# Side-chain swaps in a minibinder against YhcF

The target was YhcF, a DNA-binding transcriptional regulator of the GntR family.

Target sequence: MGDVTAGISVDPDGHVPPFEQVRSQIAELIATGRLLPGDQLPTVRGLAADLGLASNTVARAYKALEVGGLVEAHSRAGTRVATGQHTAEVVLASLAQKYASAAHGAGLSDTRAIEIVRAALRSQDAQSG

Starting binder sequence: MSERERLRRELLRLINRVFDDVYGGKISAEEGAELIHRLKERYIREKEMRRILVLNYFDMTYLELREEGVSEEEAMRRAHEAAQRLKEEMERAQ

This is the structural model for those sequences.
């Protein structure tokens, strides 16, 4: 199994708080499918040691992910990527945000960006038959 | 005298003693290099602890400002500045 640490890089001189850097990068791994529903996250202490951070920094990030519905804390099984319908909607919202950013970067109007999504959805309907 | 300054002075004193022993023929260059390596490991561990403290201070300061109602953007800016000030204070020899 790939190491979650390999997908995370904390900039010690950056303007974003370390716990938020960890949170957002794990959220990105979930959104891109590199972490799948039910996947086990590293222990707080293990990830903190790997990243050179205080354990509280990683614990704060995991709590923020839990509050956001992306992970679930289990007393016996540690922290896992959340499962179920709520997680699917959070992942889709994250993908939609990335799409919107790319569309604006390409100079598309909102109307044009929406029409591209509509066309993709229409294509899915035709293929389901 | 700060603990950092005391450790740095002690490290420099010990390194100079190792150099004197190598040049005076009391120990081999290989033995001297090993002793200097071990002394550097002590110093590296101290720097790692300072890094961890600075990053934790950034997080704590940010979260405290957010609890006080400071906007996210302003809390990030102020917490970053506070963390950089702490980092500079811990690195300053004077």
């Amino acid at each position: 199994m790939g190491d979650v640490t390999a997908g995370i890089s904390v900039d010690p001189d950056g303007h974003v708080p370390p716990f938020e850097q960890v949170r957002s990068q794990i959220a990105e791994l979930i959104a891109t499918g590199r972490l799948l529903p039910g996947d086990q996250l590293p222990t707080v202490r293990g990830l903190a040691a790997d990243l050179g951070l205080a354990s509280n920094t990683v614990a704060r990030a995991y709590k923020a992910l839990e509050v956001g519905g992306l992970v679930e804390a289990h007393s016996r099984a540690g922290t896992r990527v959340a499962t179920g319908q709520h997680t699917a909607e959070v992942v889709l919202a994250s993908l939609a945000q990335k799409y919107a950013s790319a569309a604006h970067g390409a100079g598309l109007s909102d109307t044009r960006a929406i029409e591209i999504v509509r066309a993709a959805l229409r294509s899915q309907d035709a293929q389901s038959g | 005298m700060s603990e950092r300054e005391r450790l740095r002075r002690e490290l420099l004193r010990l390194i100079n003693r190792v150099f004197d022993d190598v040049y005076g023929g009391k120990i081999s260059a290989e033995e001297g290099a090993e002793l200097i390596h071990r002394l550097k490991e002590r110093y590296i561990r101290e720097k790692e602890m300072r890094r961890i403290l600075v990053l934790n201070y950034f997080d704590m300061t940010y979260l405290e400002l957010r609890e006080e109602g400071v906007s996210e953007e302003e809390a990030m800016r102020r917490a970053h500045e506070a963390a950089q000030r702490l980092k500079e204070e811990m690195e300053r020899a004077q």

All structures and binding effects described here were computed, not measured.

## Step 1: V54T

V54T, in the binder's third helix, reduced predicted binding. Val54 had no steady contact with the target, yet with the similarly sized, more polar threonine the binder could not be placed reliably. The contacts did not explain the loss, and valine stayed.

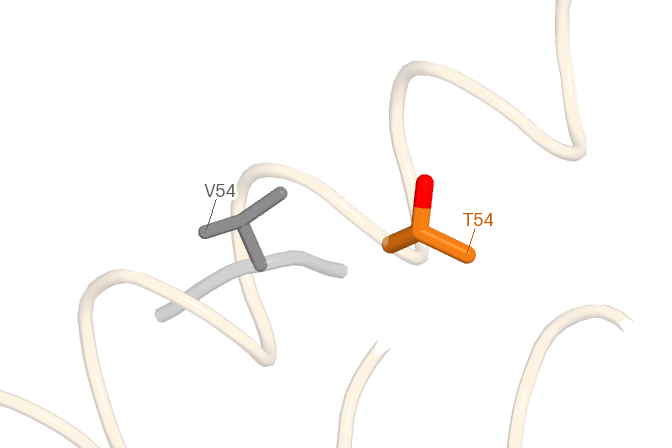
V54T overlaid on the earlier pose, with the old side chain gray and the new one orange; target residues, blue in close-ups, are too distant to appear here. Each close-up shows one of several predicted models, with close polar atoms joined by dashes; the description keeps to bonds found in a majority of the models.

## Step 2: D59Q

The third-helix swap D59Q ranked lower than the starting design and was dropped. Asp59 had rested against target Pro18 and Phe19, hydrogen-bonding to the Phe19 backbone and to target Thr57. The variant's position was uncertain, perhaps because a longer, neutral amide could not reproduce the carboxylate's bonds.

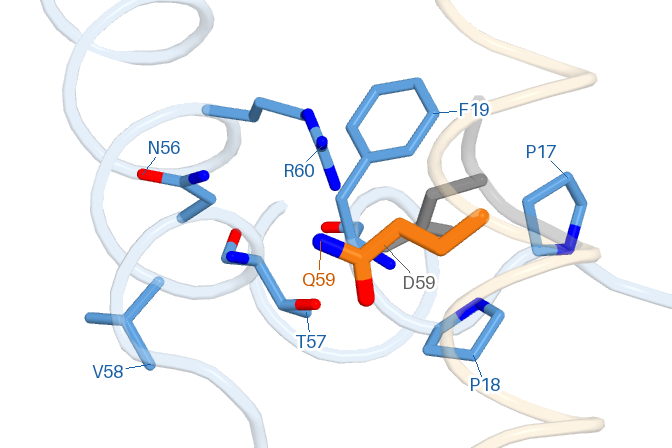
D59Q on the earlier pose, near target Pro18, Phe19, Thr57 and Arg60.

## Step 3: I52Y

With I52Y, also in helix 3, the binder was predicted to bind more weakly. Ile52 had packed against target Leu53 and Ala54, where a bulky aromatic ring may have been hard to accommodate. No dependable arrangement emerged, and isoleucine was retained.

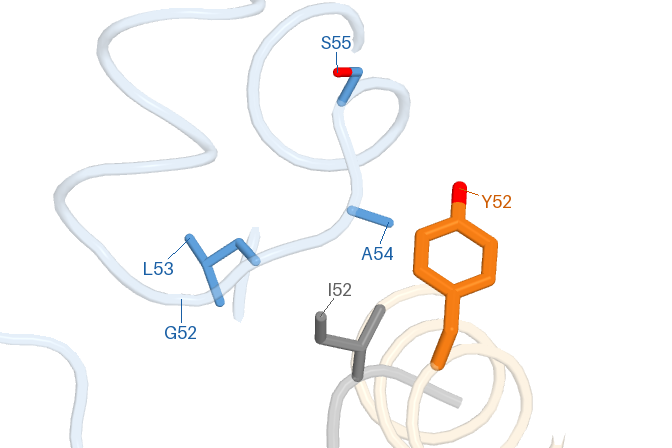
I52Y on the earlier pose, beside target Gly52, Leu53, Ala54 and Ser55.

## Step 4: Q84H

Q84H, in helix 4, underperformed in silico and was set aside. Gln84 had only grazed target Pro12 and Asp13. Histidine is less flexible than glutamine, but such light contact hardly explained why the modelled complex became uncertain.

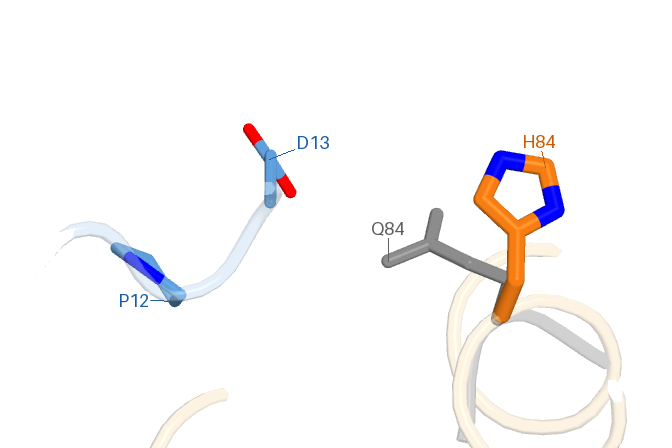
Q84H beside target Pro12 and Asp13.

## Step 5: L55K

L55K, in helix 3, was predicted to destabilize the complex and was discarded. Leu55 had lain against the nonpolar rings of target Pro12 and Pro18. Lysine gave no clear binding mode, plausibly because its slender, charged side chain suited that surface poorly.

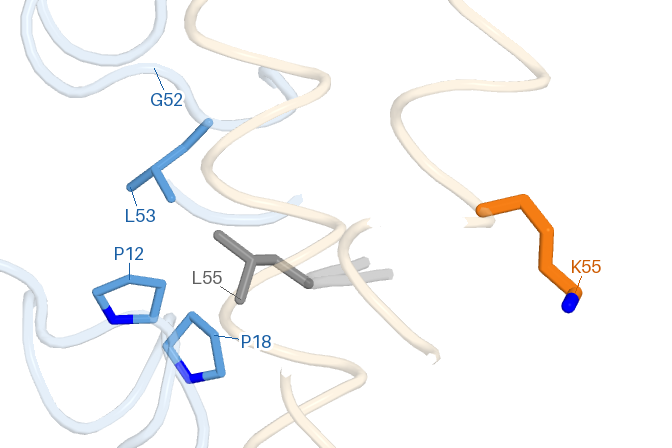
L55K on the earlier pose, with target Pro12, Pro18, Gly52 and Leu53.

## Step 6: Y62N

Predicted binding fell with Y62N, farther along helix 3. Tyr62 had packed against target Pro17 and Phe19, both good partners for an aromatic ring. The small, polar asparagine probably could not replace that surface; the binder's placement became doubtful, and tyrosine stayed.

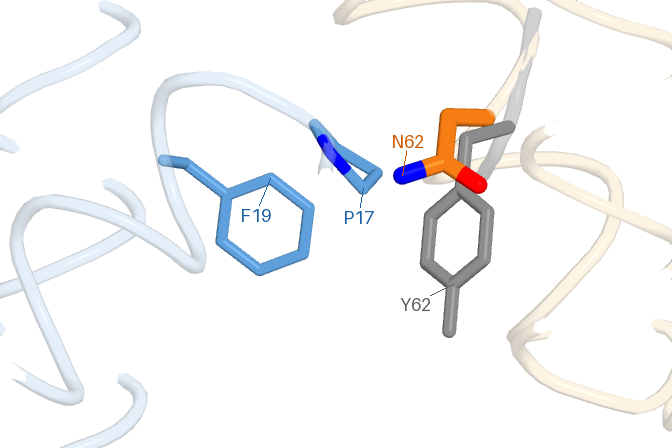
Y62N on the earlier pose, beside target Pro17 and Phe19.

## Step 7: F58H and D59Q

Together, the third-helix swaps F58H and D59Q ranked lower and were not kept. Phe58 had lain along target His15, Val16, Pro17 and Pro18, next to the hydrogen bonds made by binder Asp59. The pair gave no reliable complex, but neither had D59Q alone, so the histidine's effect could not be judged.

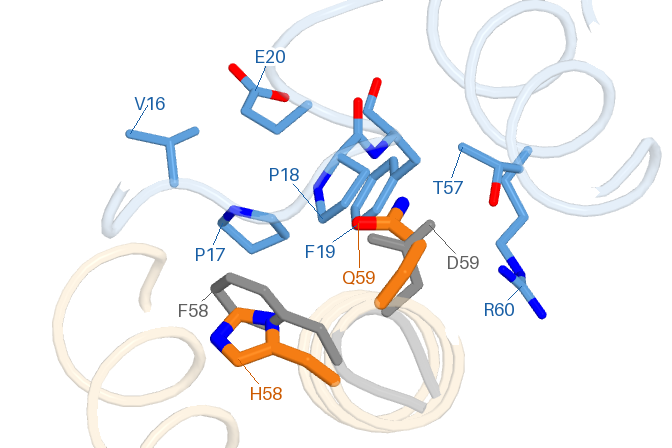
F58H and D59Q on the earlier pose, near target Val16 through Glu20, Thr57 and Arg60.

## Step 8: D59Y and M76H

Combining D59Y in helix 3 with M76H in helix 4 reduced predicted binding. Tyrosine removed the carboxylate that had bonded to target Phe19 and Thr57, while histidine replaced a flexible, nonpolar contact with target Pro17. Either could have left the binding geometry unresolved, and both were dropped.

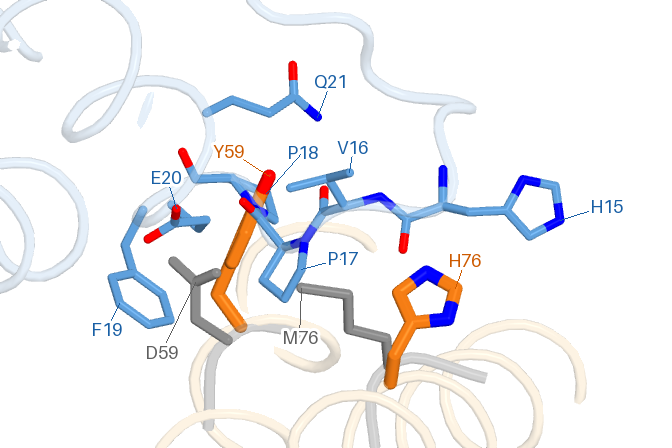
D59Y and M76H on the earlier pose, along target His15 through Gln21.

## Step 9: L55I

The L55I variant was predicted to bind more weakly, leaving the starting sequence the best design so far. Isoleucine preserved the nonpolar character facing target Pro12 and Pro18, yet no trustworthy pose resulted. Because it branches closer to the backbone, this result and L55K suggested that leucine's shape mattered.

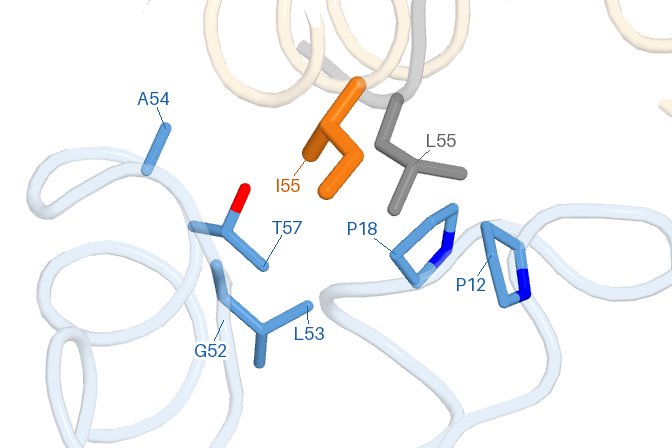
L55I among target Pro12, Pro18, Leu53 and Thr57.

## Step 10: F58H and E88R

F58H, paired with E88R in helix 4, improved predicted binding and gave the new best design so far. The smaller His58 kept the packing against target Pro17 and Pro18 but gave up His15 and Val16. Position 88 had no steady target contact before or after, while binder Gln84 gained a hydrogen bond to target Asp13. That bond may have helped, but neither swap was tested alone.

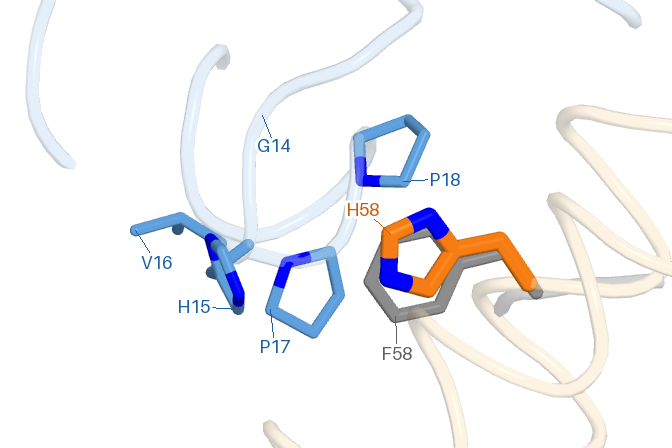
F58H beside target Gly14 through Pro18.

## Step 11: D59Q

Applied to the updated design, D59Q ranked far lower and was rejected. Here Asp59 had formed a salt bridge with target Arg60, besides its packing and its bonds to target Phe19 and Thr57. Glutamine again left the pose in doubt, supporting the inference that this site favored a short, negatively charged side chain.

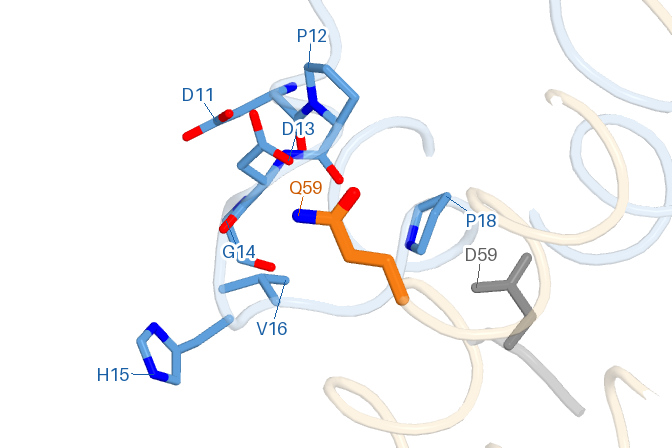
D59Q on the earlier pose, with target Asp11 through Val16 and Pro18.

## Step 12: V54T

On the same background, V54T sharply reduced predicted binding. Val54 still lacked a steady target partner, so contacts again could not explain the loss of a well-defined complex. Threonine may have disturbed the binder's own packing, and valine was kept.

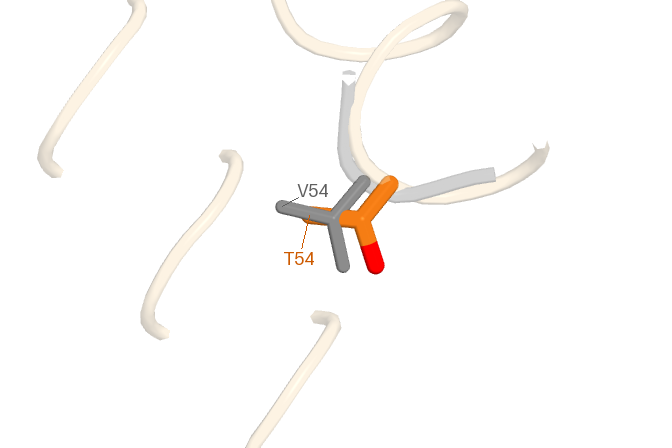
V54T on the earlier pose, with no target residue near enough to draw.

## Step 13: I44P

I44P, in the loop before helix 3, outperformed the best design so far in silico and was carried forward. Neither residue made steady contact with the target, but contacts appeared elsewhere. Binder Asn16 bonded to the backbone of target Ser55, binder Phe19 met target Ala54, and binder Leu55 reached target Val10. Proline restricts the backbone and may have helped present helix 1 to the target.

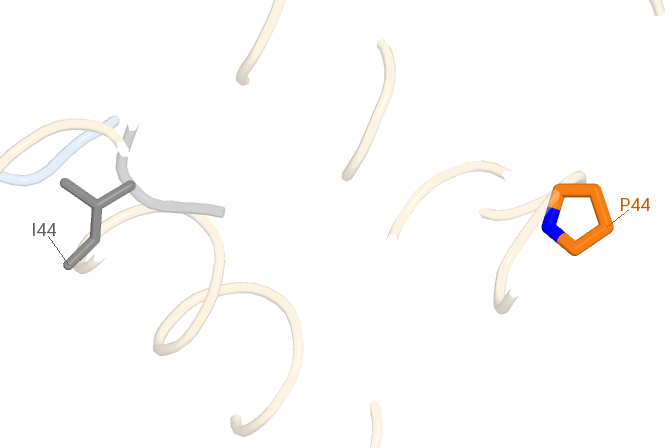
I44P, with the old binder laid onto the new pose and no target residue nearby.

## Step 14: E30R

With E30R in helix 2, the binder was predicted to bind much more tightly, and it became the best design so far. Position 30 had no steady target contact with either charge. In helix 1, however, Arg8 gained a hydrogen bond to the backbone of target Ala49, and binder Phe19 and Tyr23 settled against target Asn56.

Helix 3 meanwhile lost the Arg51 bond to target Gly52, the Ile52 packing against target Ala54 and the Asp59 salt bridge to target Arg60. The charge reversal may have acted indirectly, shifting more of the interface onto helix 1.

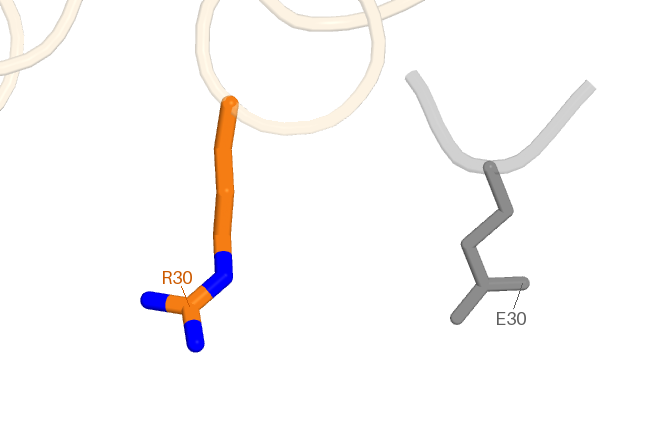
E30R, with the old binder laid onto the new pose and no target residue within drawing range.

## Step 15: N56A and H58R

N56A and H58R, both in helix 3, were predicted to destabilize the complex greatly and were discarded. Binder Asn56 had bonded to the backbone of target Gly52 and Ala54, which alanine's methyl group could not do. Arg58 bonded to the backbone of target Gly14 and His15 and still touched Pro18, but lost Pro17.

Binder Leu12, Tyr23 and Ile52 gained contacts, whereas binder Phe19 left target Asn56, and Asp59 lost both its packing against target Pro18 and its bond to target Phe19. The losses apparently outweighed the gains, though the cost could not be assigned to either swap.

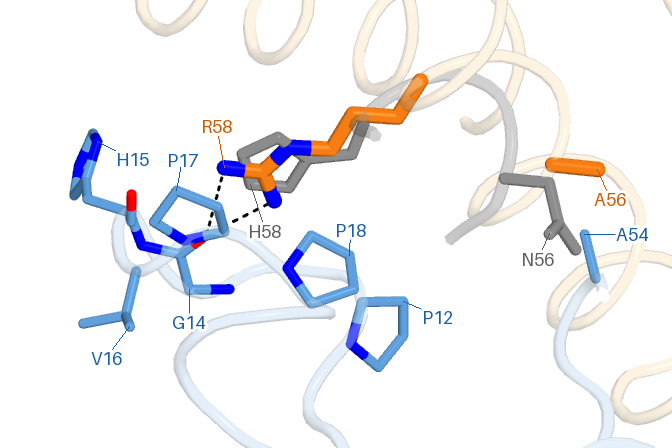
N56A and H58R with target Pro12, Gly14 through Pro18, and Ala54.

## Step 16: F19L

Predicted binding was essentially unchanged by F19L in helix 1, and phenylalanine stayed. Leucine covered the same target residues, Ala54 and Asn56, while binder Asn16 gained packing against the former and binder Asp20 a hydrogen bond to the latter. Nonpolar bulk seemed sufficient here without an aromatic ring.

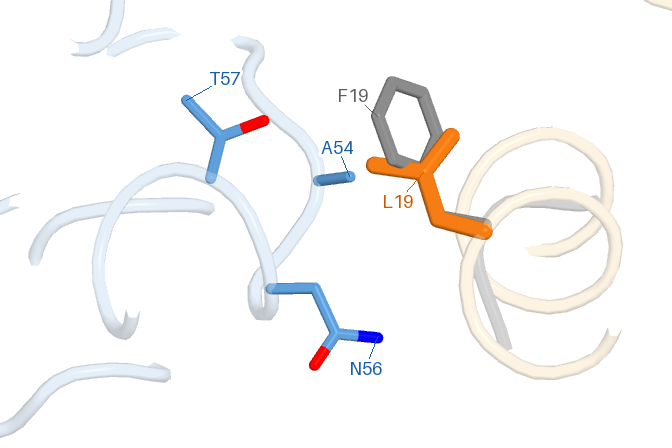
F19L beside target Ala54, Asn56 and Thr57.

## Step 17: D20K and K87E

D20K in helix 1 and K87E in helix 4 together ranked about level with the best design so far and were not adopted. Position 20 only brushed target Asn56 in either form. At position 87, a salt bridge with target Asp13 gave way to two neighboring negative charges. That bridge may have contributed little, unless one swap offset the other.

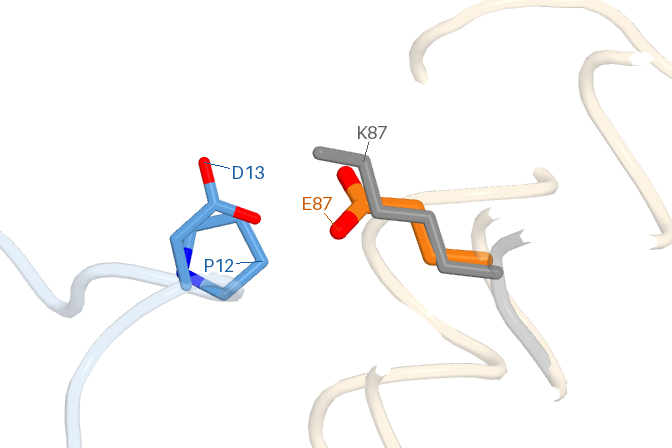
K87E near target Pro12 and Asp13.

## The design carrying E30R, I44P, F58H and E88R

The best design overall came from step 14 and ranked far higher than the start, with a confidently predicted interface.

Final binder sequence: MSERERLRRELLRLINRVFDDVYGGKISAREGAELIHRLKERYPREKEMRRILVLNYHDMTYLELREEGVSEEEAMRRAHEAAQRLKREMERAQ

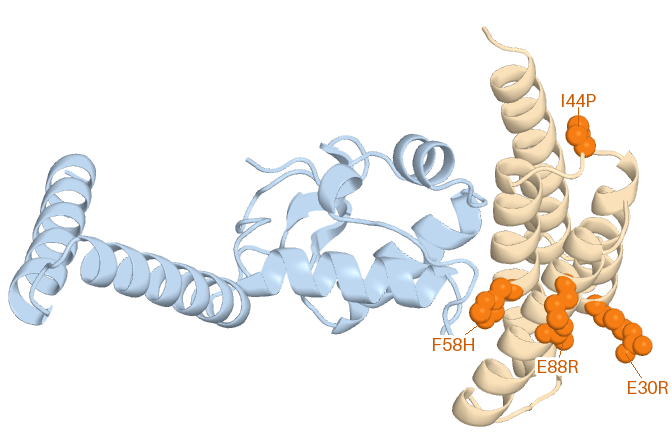
The final complex, with the target pale blue, the binder pale orange and side chains that differ from the start as orange spheres.

## What YhcF wants from a binder

The predictions favored nonpolar or ring-shaped side chains against target Pro12, Pro17, Pro18 and Phe19, supplied by binder Leu55, His58, Tyr62 and Met76. Beside them, short polar groups provided hydrogen bonds: Asp59 to target Thr57 and the Phe19 backbone, and binder Asn56 to the backbone of target Gly52 and Ala54. Binder Arg51, His80 and Gln84 added bonds along the target loop from Val10 to Gly14.

Higher-ranking designs also engaged helix 1, with Arg8 and Asn16 bonding to the target backbone, Tyr23 against target Asn56, and a large nonpolar residue at binder position 19. These contacts arrived with Pro44 and Arg30, so positions outside the interface also deserved attention.

The predictions disfavored glutamine at binder position 59, lysine or isoleucine at 55, tyrosine at 52, asparagine at 62, histidine at 84, threonine at 54, and N56A combined with H58R. Most of these variants lacked a reliable structure, leaving the reasons tentative. The firmest warnings were against D59Q and V54T, each of which reduced predicted binding in two backgrounds.